Student: The target is the hydrogenase maturation factor HypA from Helicobacter.

Target sequence: MHEYSVVTALLEQCDHYALESSAREIERVVVGIGEHSGIESALLQSAFETFKEESIYAKHAHLEIQIQPIMLACSSCGTSSTPEEQSYATCPKCASKSVRITQGRDMLLLRLEMLE

Starting nanobody, numbered sequentially along its chain: QVQLVESGGGLVQAGGSLRLSCAASGATYRILSVTWFRQAPGKEREFVAAVFTGSDYTTYLPSVKGRFTISRDNAKNTVYLQMSSLKPEDTAVYYCGGGKALIAISPESIDYWGQGTQVTVSS

A model of the two together, with the target as the first chain:
Amino acid sequence: MHEYSVVTALLEQCDHYALESSAREIERVVVGIGEHSGIESALLQSAFETFKEESIYAKHAHLEIQIQPIMLACSSCGTSSTPEEQSYATCPKCASKSVRITQGRDMLLLRLEMLE
Amino acid sequence: QVQLVESGGGLVQAGGSLRLSCAASGATYRILSVTWFRQAPGKEREFVAAVFTGSDYTTYLPSVKGRFTISRDNAKNTVYLQMSSLKPEDTAVYYCGGGKALIAISPESIDYWGQGTQVTVSS
């Protein structure tokens, strides 16, 4: 299950971040999960609760998941928008096919809340 | 500051091999993964391969899986892309990138970019 691999990598980097910041404890880990990232939020949450016990700084941390919607950027009209009717290839404002996905496929560490 | 520097590009015949390097310096703990992208003329930057800096988990663009291998050397803060069985379609500028994204399919999720290294595969 790739959610387990993602969580272990996330927690290892959280510990490095806390160490480099001279923190004593991480209280909250806030992640952005793209709606088309292939990461299932409930599985990620469960994996986090399991593996945080092995972390130096995140044993008592809470994971907050923020779902990030698909966003499109149109190079023709400059509009940033959400897709209409599940179309990812057409600008909903000007109908141009010069669009690209700028958000919604990724996973990001948005914030760490730490005690000093 | 975080800096990423690519090296190892060049001209190679089809079927040949190259190894690219991405050396990281500065506040490297801010890099959760290193991702290779490539950009052919007139095309968008395309995800190629990624490795987590906190584990050995790797992912690949399907068309390069089995031909390309991403790896890291933690002692040198360096990520490598070993490219084998190269095809003319692999011709592109290759960029490494990283930052707060653990999974970075979209170039917009990259905080720090290298300068790029040219790979040219002749037939």

Every structure and outcome here is a computed prediction, with no laboratory measurement behind it.

What does T53→K + Y57→F, in the binder's CDR2, do in the first round?

Tutor: It is predicted to be strongly deleterious. In the starting design, binder T53 hydrogen bonds to target Q13, and binder Y57 rests against target H2 and S5. The variant cannot be placed reliably, so neither mutation can be singled out. The starting sequence remains the working design.

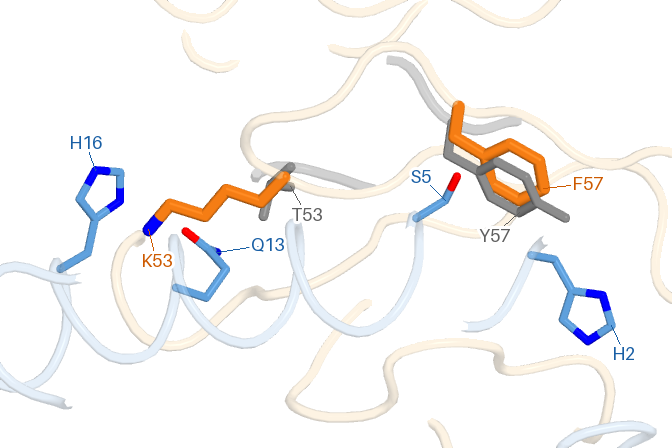
T53→K + Y57→F overlaid on the earlier pose near target H2, S5, Q13 and H16, with old side chains gray, new ones orange and target residues blue. Dashes in these pictures mark polar contacts in a single prediction; the description keeps to bonds found in a majority of the models.

Student: What about G54→K in CDR2 together with CDR3's position 103, as G54→K + I103→M?

Tutor: That variant is far less likely to bind, by the model. Binder G54 only grazes target A9, E12 and Q13, while binder I103 nestles against target I39 and M107 and pairs its backbone with M107. No trustworthy arrangement emerges afterward, leaving the cause open.

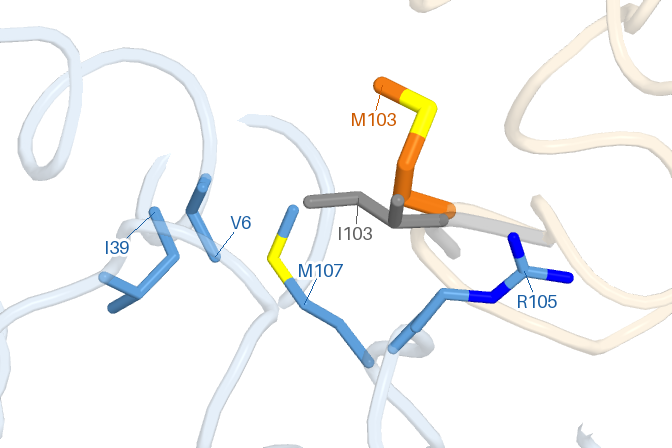
I103→M beside target V6, I39, R105 and M107.

Student: And G54→K + I103→L?

Tutor: It too is predicted to bind much worse, again without a dependable pose. The shared lysine may crowd a spot where glycine has no side chain, but both variants also give up isoleucine at 103, so either change could be responsible.

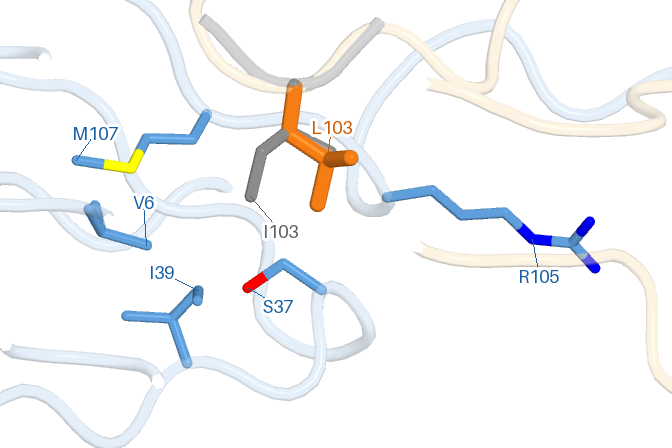
I103→L among target V6, S37, I39, R105 and M107.

Student: How does I103→V + S106→E, both in CDR3, fare?

Tutor: The prediction is strongly deleterious. The shorter valine keeps the backbone pairing with target M107 but trades target I39 for M1. Binder E106 forms a salt bridge with target R105, yet brings negative charge close to target D106, which the serine side chain hydrogen bonds to. Repulsion and altered packing may both contribute.

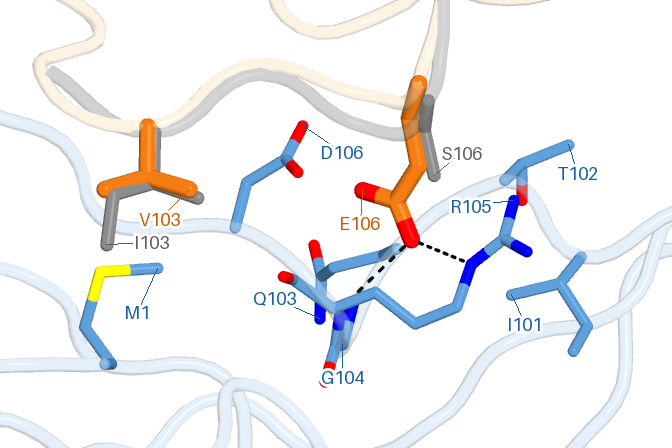
I103→V + S106→E with target M1, Q103, R105 and D106.

Student: What does I105→E do alone?

Tutor: It is predicted to bind worse. This CDR3 position keeps its backbone hydrogen bond to target D106, but loses the isoleucine's packing against target R105. Although glutamate could pair with arginine, no salt bridge appears here, so the lost contact seems to go uncompensated.

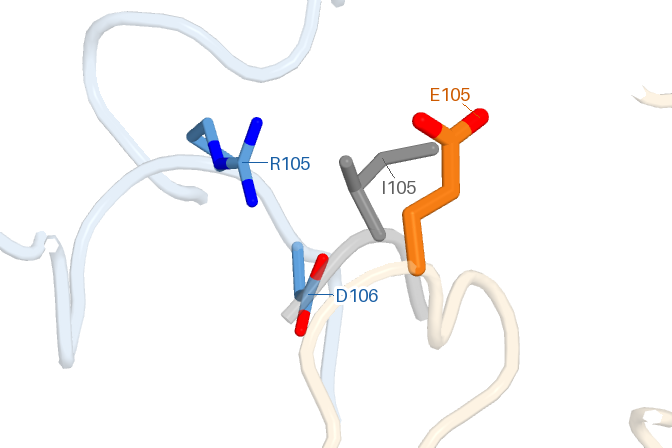
I105→E next to target R105 and D106.

Student: And L102→I, also in CDR3?

Tutor: By the model, binding becomes far less likely. Leucine touches target V6 and M107. Isoleucine preserves the backbone pairing with M107 but leaves V6 for target L108 and L109, while binder K100 and I105 lose packing contacts. Branching closer to the backbone probably fits poorly here, even at the same size and hydrophobicity.

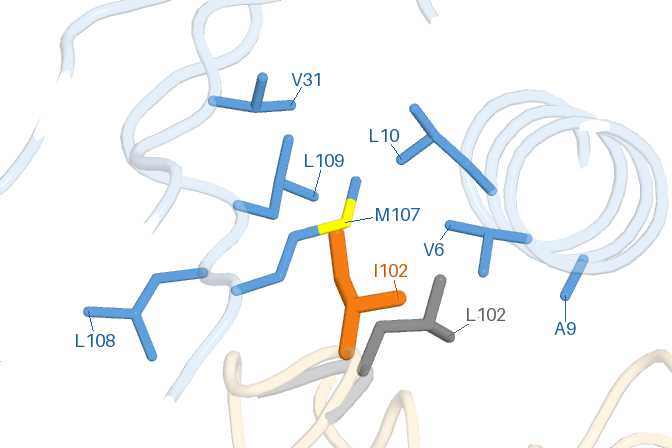
L102→I among target V6, A9, L10, M107, L108 and L109.

Student: What happens with Y29→I + A104→I, in CDR1 and CDR3?

Tutor: Predicted binding is much worse. Binder Y29 lies against target Y17 and E20, whereas I29 finds no stable partner, and position 104 only skims the target with either side chain. The whole binder shifts, and its L32 loses target Q13 and L109. Either mutation could drive that movement.

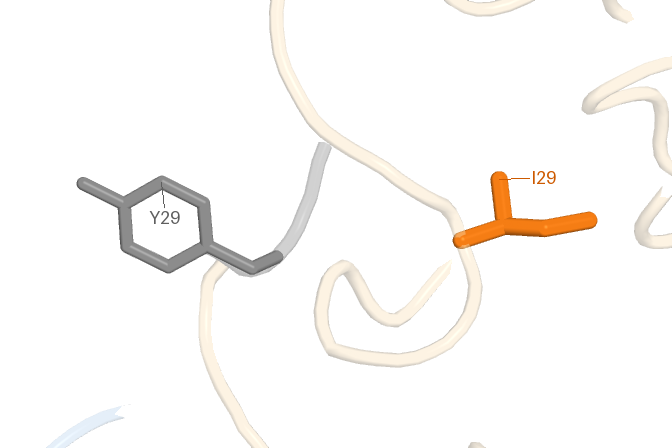
Y29→I with the old binder overlaid on the new pose and no target residue near enough to draw.

Student: How about R30→Y + L102→F, in the same two loops?

Tutor: The pair is predicted to be deleterious. Binder Y30 settles against target Y17, which arginine only brushes, but binder Y29 loses that same partner. Binder F102 keeps target M107 and exchanges V6 for A9 and L10. The rings seem largely to redistribute contacts, and their separate effects are unclear.

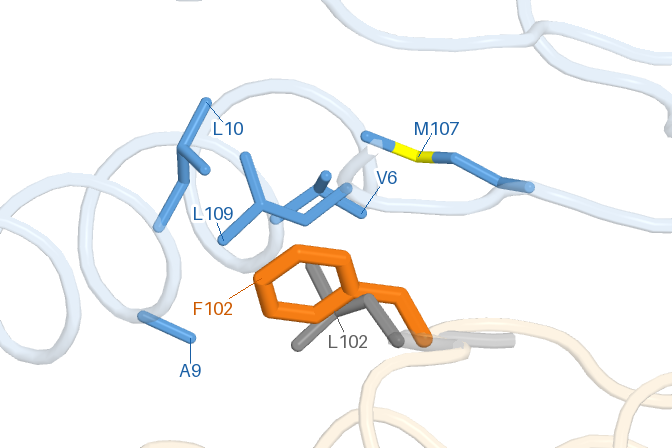
L102→F near target V6, A9, L10, M107 and L109.

Student: What comes of L102→D + I103→V?

Tutor: It is much less likely to bind, by the model, which finds no convincing placement. Both original residues pair their backbones with target M107 and cover nonpolar side chains. Burying aspartate's charge there is plausibly costly, though the valine may contribute too.

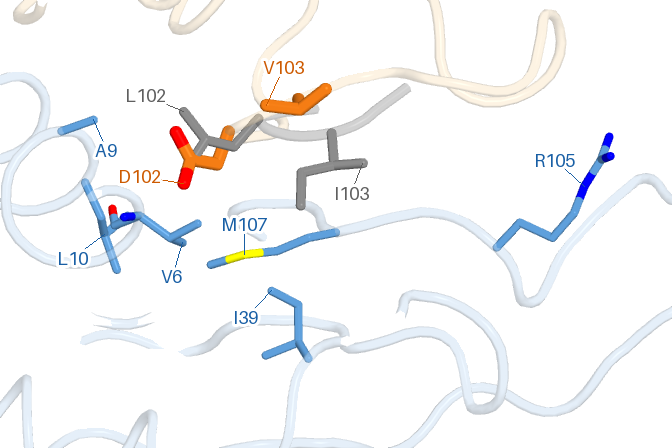
L102→D + I103→V overlaid on the earlier pose near target V6, L10, I39 and M107.

Student: And L32→A + S55→L, in CDR1 and CDR2?

Tutor: This is predicted to be strongly deleterious. Binder L55 reaches target S5 and A9, where serine hardly makes contact. However, alanine at 32 gives up leucine's packing against target Q13 and L109, and binder F52 and Y57 lose target A9 and S5, respectively. A gap at 32 and competition within CDR2 are both possible causes.

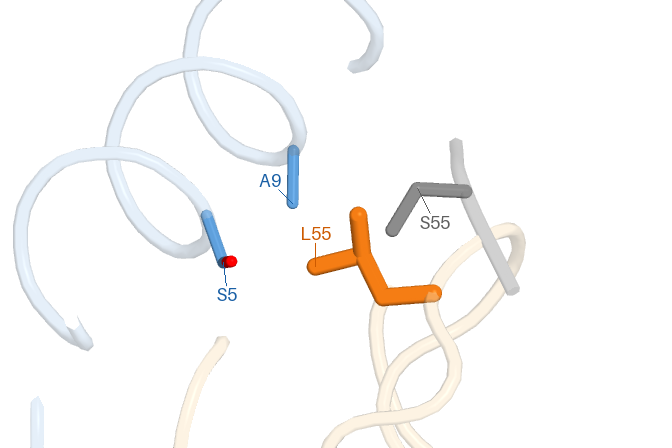
S55→L beside target S5 and A9.

Student: What does L32→F do?

Tutor: It is predicted to be beneficial, and becomes the working design. Phenylalanine keeps target Q13 and exchanges L109 for H16 and Y17, while binder S55 and K100 gain hydrogen bonds to target S5 and Q13, respectively. The larger side chain probably covers this face of the target helix more fully.

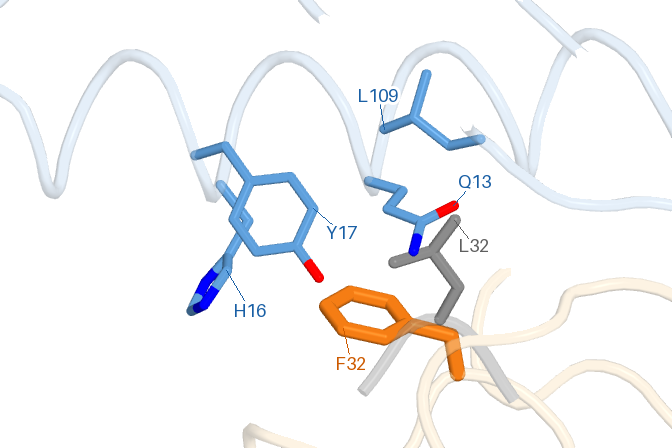
L32→F with target Q13, H16, Y17 and L109.

Student: From there, what about F52→Y in CDR2?

Tutor: The variant is predicted to bind worse, so F52 stays. The ring still meets target V6 but loses A9, and binder S55 loses its hydrogen bond to the backbone of target S5. Tyrosine adds only a hydroxyl, which suggests that this nonpolar patch accommodates a polar tip poorly.

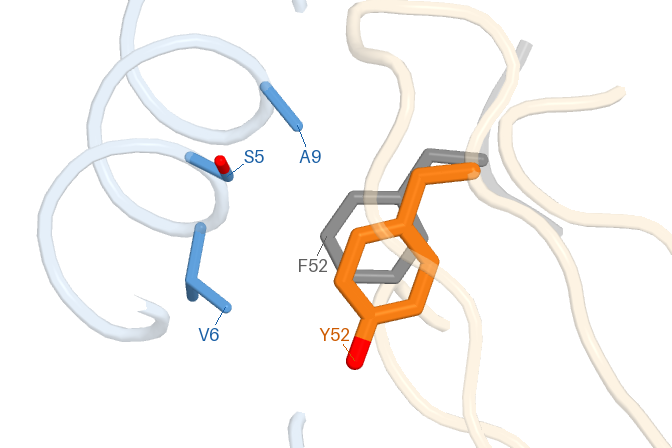
F52→Y near target S5, V6 and A9.

Student: And F32→M?

Tutor: That is predicted to be neutral, and the working design keeps F32. Methionine holds on to target Q13 and touches L10 and L109 in place of H16 and Y17, while binder Y29 regains target Y17 and E20. An aromatic ring seems unnecessary, since a flexible hydrophobic side chain with enough reach does about as well.

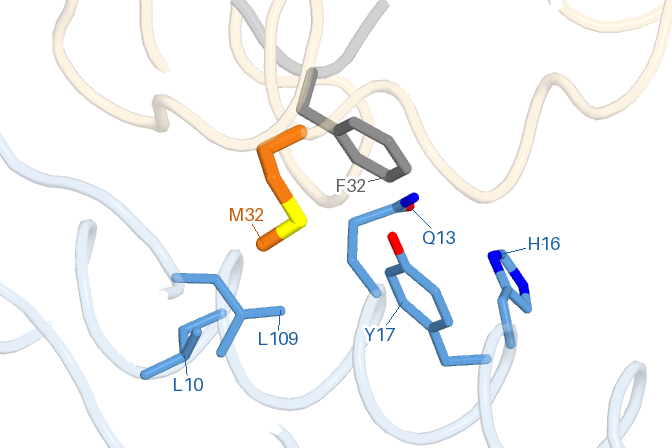
F32→M among target L10, Q13, H16, Y17 and L109.

Student: How does the round with Y29→N + A104→K go?

Tutor: Binding is far less likely, by the model. In the working design, binder Y29 leans on target H16 and binder A104 just brushes target D106. Lysine might seem suited to that aspartate, though target R105 is adjacent. With no reliable pose for the variant, the contacts cannot explain the result.

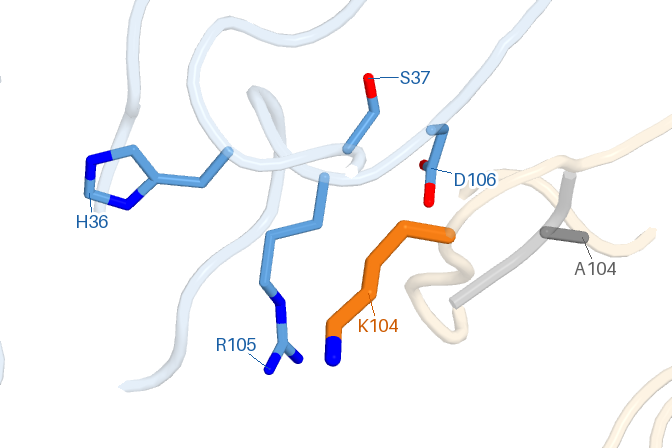
A104→K overlaid on the earlier pose near target H36, S37, R105 and D106.

Student: What about K100→H + L102→Q in CDR3?

Tutor: It is predicted to bind much worse. Position 100 keeps its backbone hydrogen bond to target Q13. Binder Q102 gains a hydrogen bond to Q13 but loses leucine's contact with target L10, and binder F32 and F52 also lose some packing. The new bond may not repay burying a polar amide, although histidine's share is unknown.

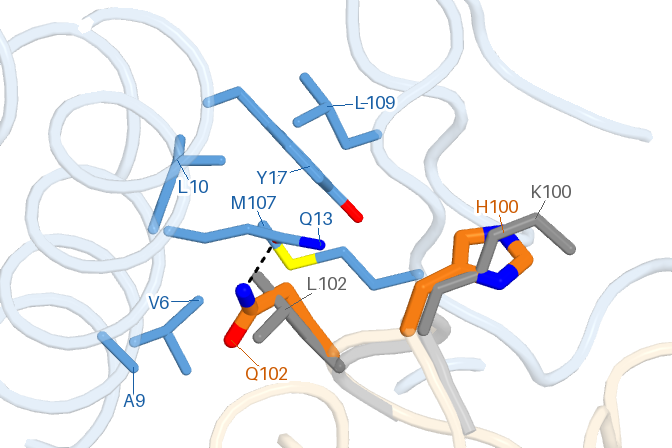
K100→H + L102→Q with target A9, L10, Q13, Y17 and M107.

Student: And G54→N + I105→E?

Tutor: This pair is predicted to bind better, and both mutations enter the working design. Binder N54 rests against target E12 and hydrogen bonds to Q13, where glycine offers little. Binder E105 again loses the packing against target R105 while keeping its backbone bond to D106. In CDR1, the backbones of T28 and Y29 gain bonds to target Q13, as binder K100 loses its own. This round alone cannot divide the credit.

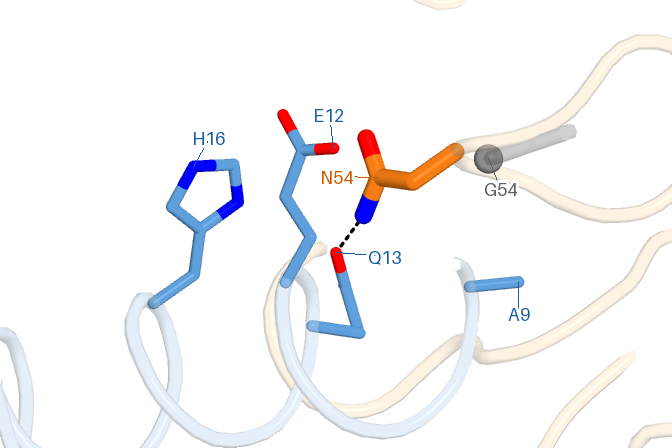
G54→N beside target A9, E12, Q13 and H16.

Student: What happens on reverting with N54→G?

Tutor: The predicted effect is neutral, and N54 stays. Asparagine's contacts with target E12 and Q13 fade, while binder S55 and K100 pick up packing against target A9 and L108, respectively. So N54 appears dispensable, which points toward E105 as a source of the previous gain, despite its predicted harm in the starting design. Its effect may depend on having F32, but the contacts do not show why.

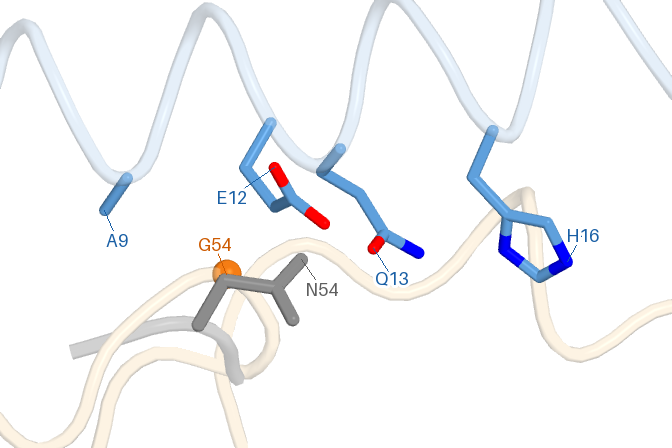
N54→G beside target A9, E12, Q13 and H16.

Student: How about T53→S, next door?

Tutor: It is predicted to be strongly deleterious, and is dropped. Threonine sits against target Q13, whereas serine makes no lasting contact, and binder T28 and N54 both lose their hydrogen bonds to Q13. Only a methyl group is removed, so that methyl probably helps organize the loops around this glutamine.

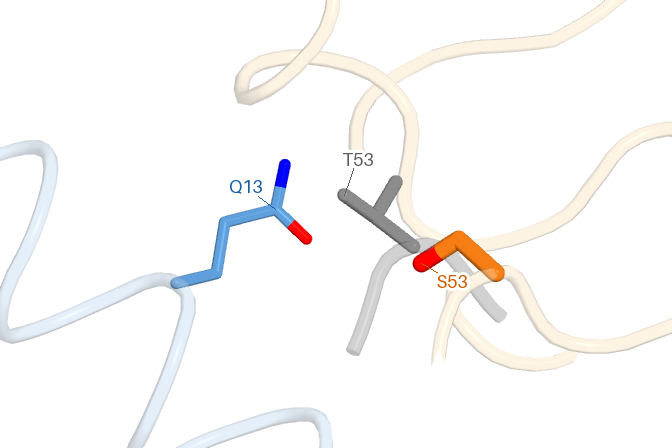
T53→S next to target Q13.

Student: What does F52→M + S109→V, in CDR2 and CDR3, do?

Tutor: It is more likely to bind, by the model, and both mutations are kept. Binder M52 retains target V6 but loses A9. Binder V109 gives up serine's hydrogen bond to target D106, still lies against it, and adds nonpolar contact with target L108. Binder Y57 also reaches target V6, and framework E44 hydrogen bonds to target S75. Better hydrophobic coverage may explain the gain, but neither mutation is isolated.

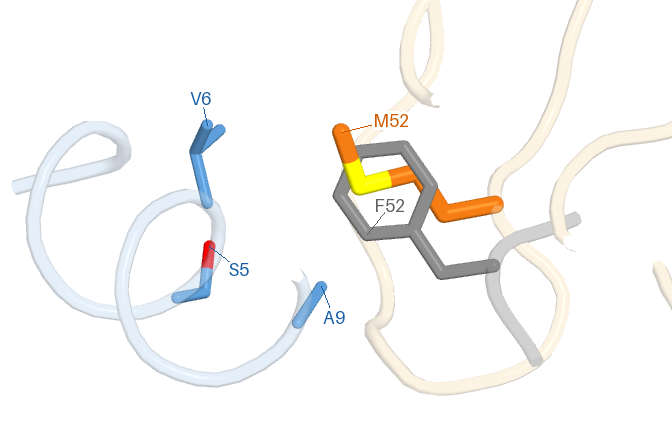
F52→M near target S5, V6 and A9.

Student: Which design comes out best overall?

Tutor: The one carrying L32→F + F52→M + G54→N + I105→E + S109→V. It is predicted to bind far better than the start, with a confidently modelled interface.

Its sequence is: QVQLVESGGGLVQAGGSLRLSCAASGATYRIFSVTWFRQAPGKEREFVAAVMTNSDYTTYLPSVKGRFTISRDNAKNTVYLQMSSLKPEDTAVYYCGGGKALIAESPEVIDYWGQGTQVTVSS

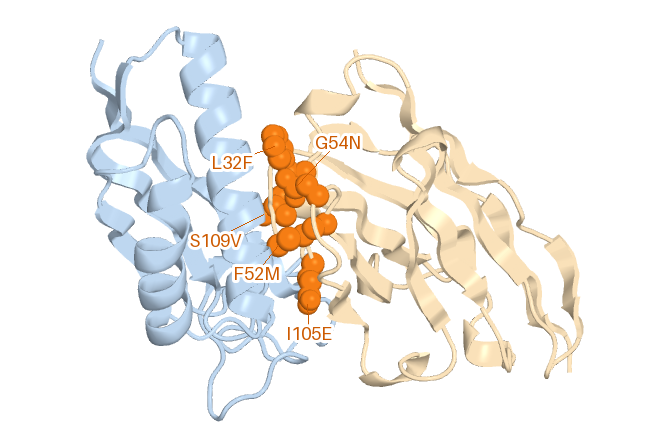
The whole final complex, with the target pale blue, the binder pale orange and side chains that differ from the start as orange spheres.

Student: So what does this target want from a binder?

Tutor: The predictions favor a CDR3 that pairs its backbone with target M107, with leucine at 102 and isoleucine at 103 covering the nearby hydrophobic surface. Every variant that alters either fares worse, though only L102→I is tested alone. Around that core, the favored design has S106 hydrogen bonding to target D106, V109 against target L108, and E44 and E108 forming salt bridges with target R100. Its E105 pairs with target R105, but the value of that glutamate seems to depend on the rest of the binder.

Along the target helix bearing Q13, the predictions favor a far-reaching hydrophobic residue at binder position 32, phenylalanine or methionine, and threonine at 53. They also favor a nonpolar side chain at 52 against target V6, while 54 accepts glycine or asparagine. Binder Y29 and Y57 stay, covering target H16 and H2, respectively.

The clearest things to avoid are isoleucine at 102, serine at 53 and tyrosine at 52. Paired mutations also cast doubt on polar residues at 102, lysine at 54, a small residue at 32 and glutamate at 106 beside target D106. Shape appears to matter closely here, since moving or removing a single methyl group can sharply lower predicted binding.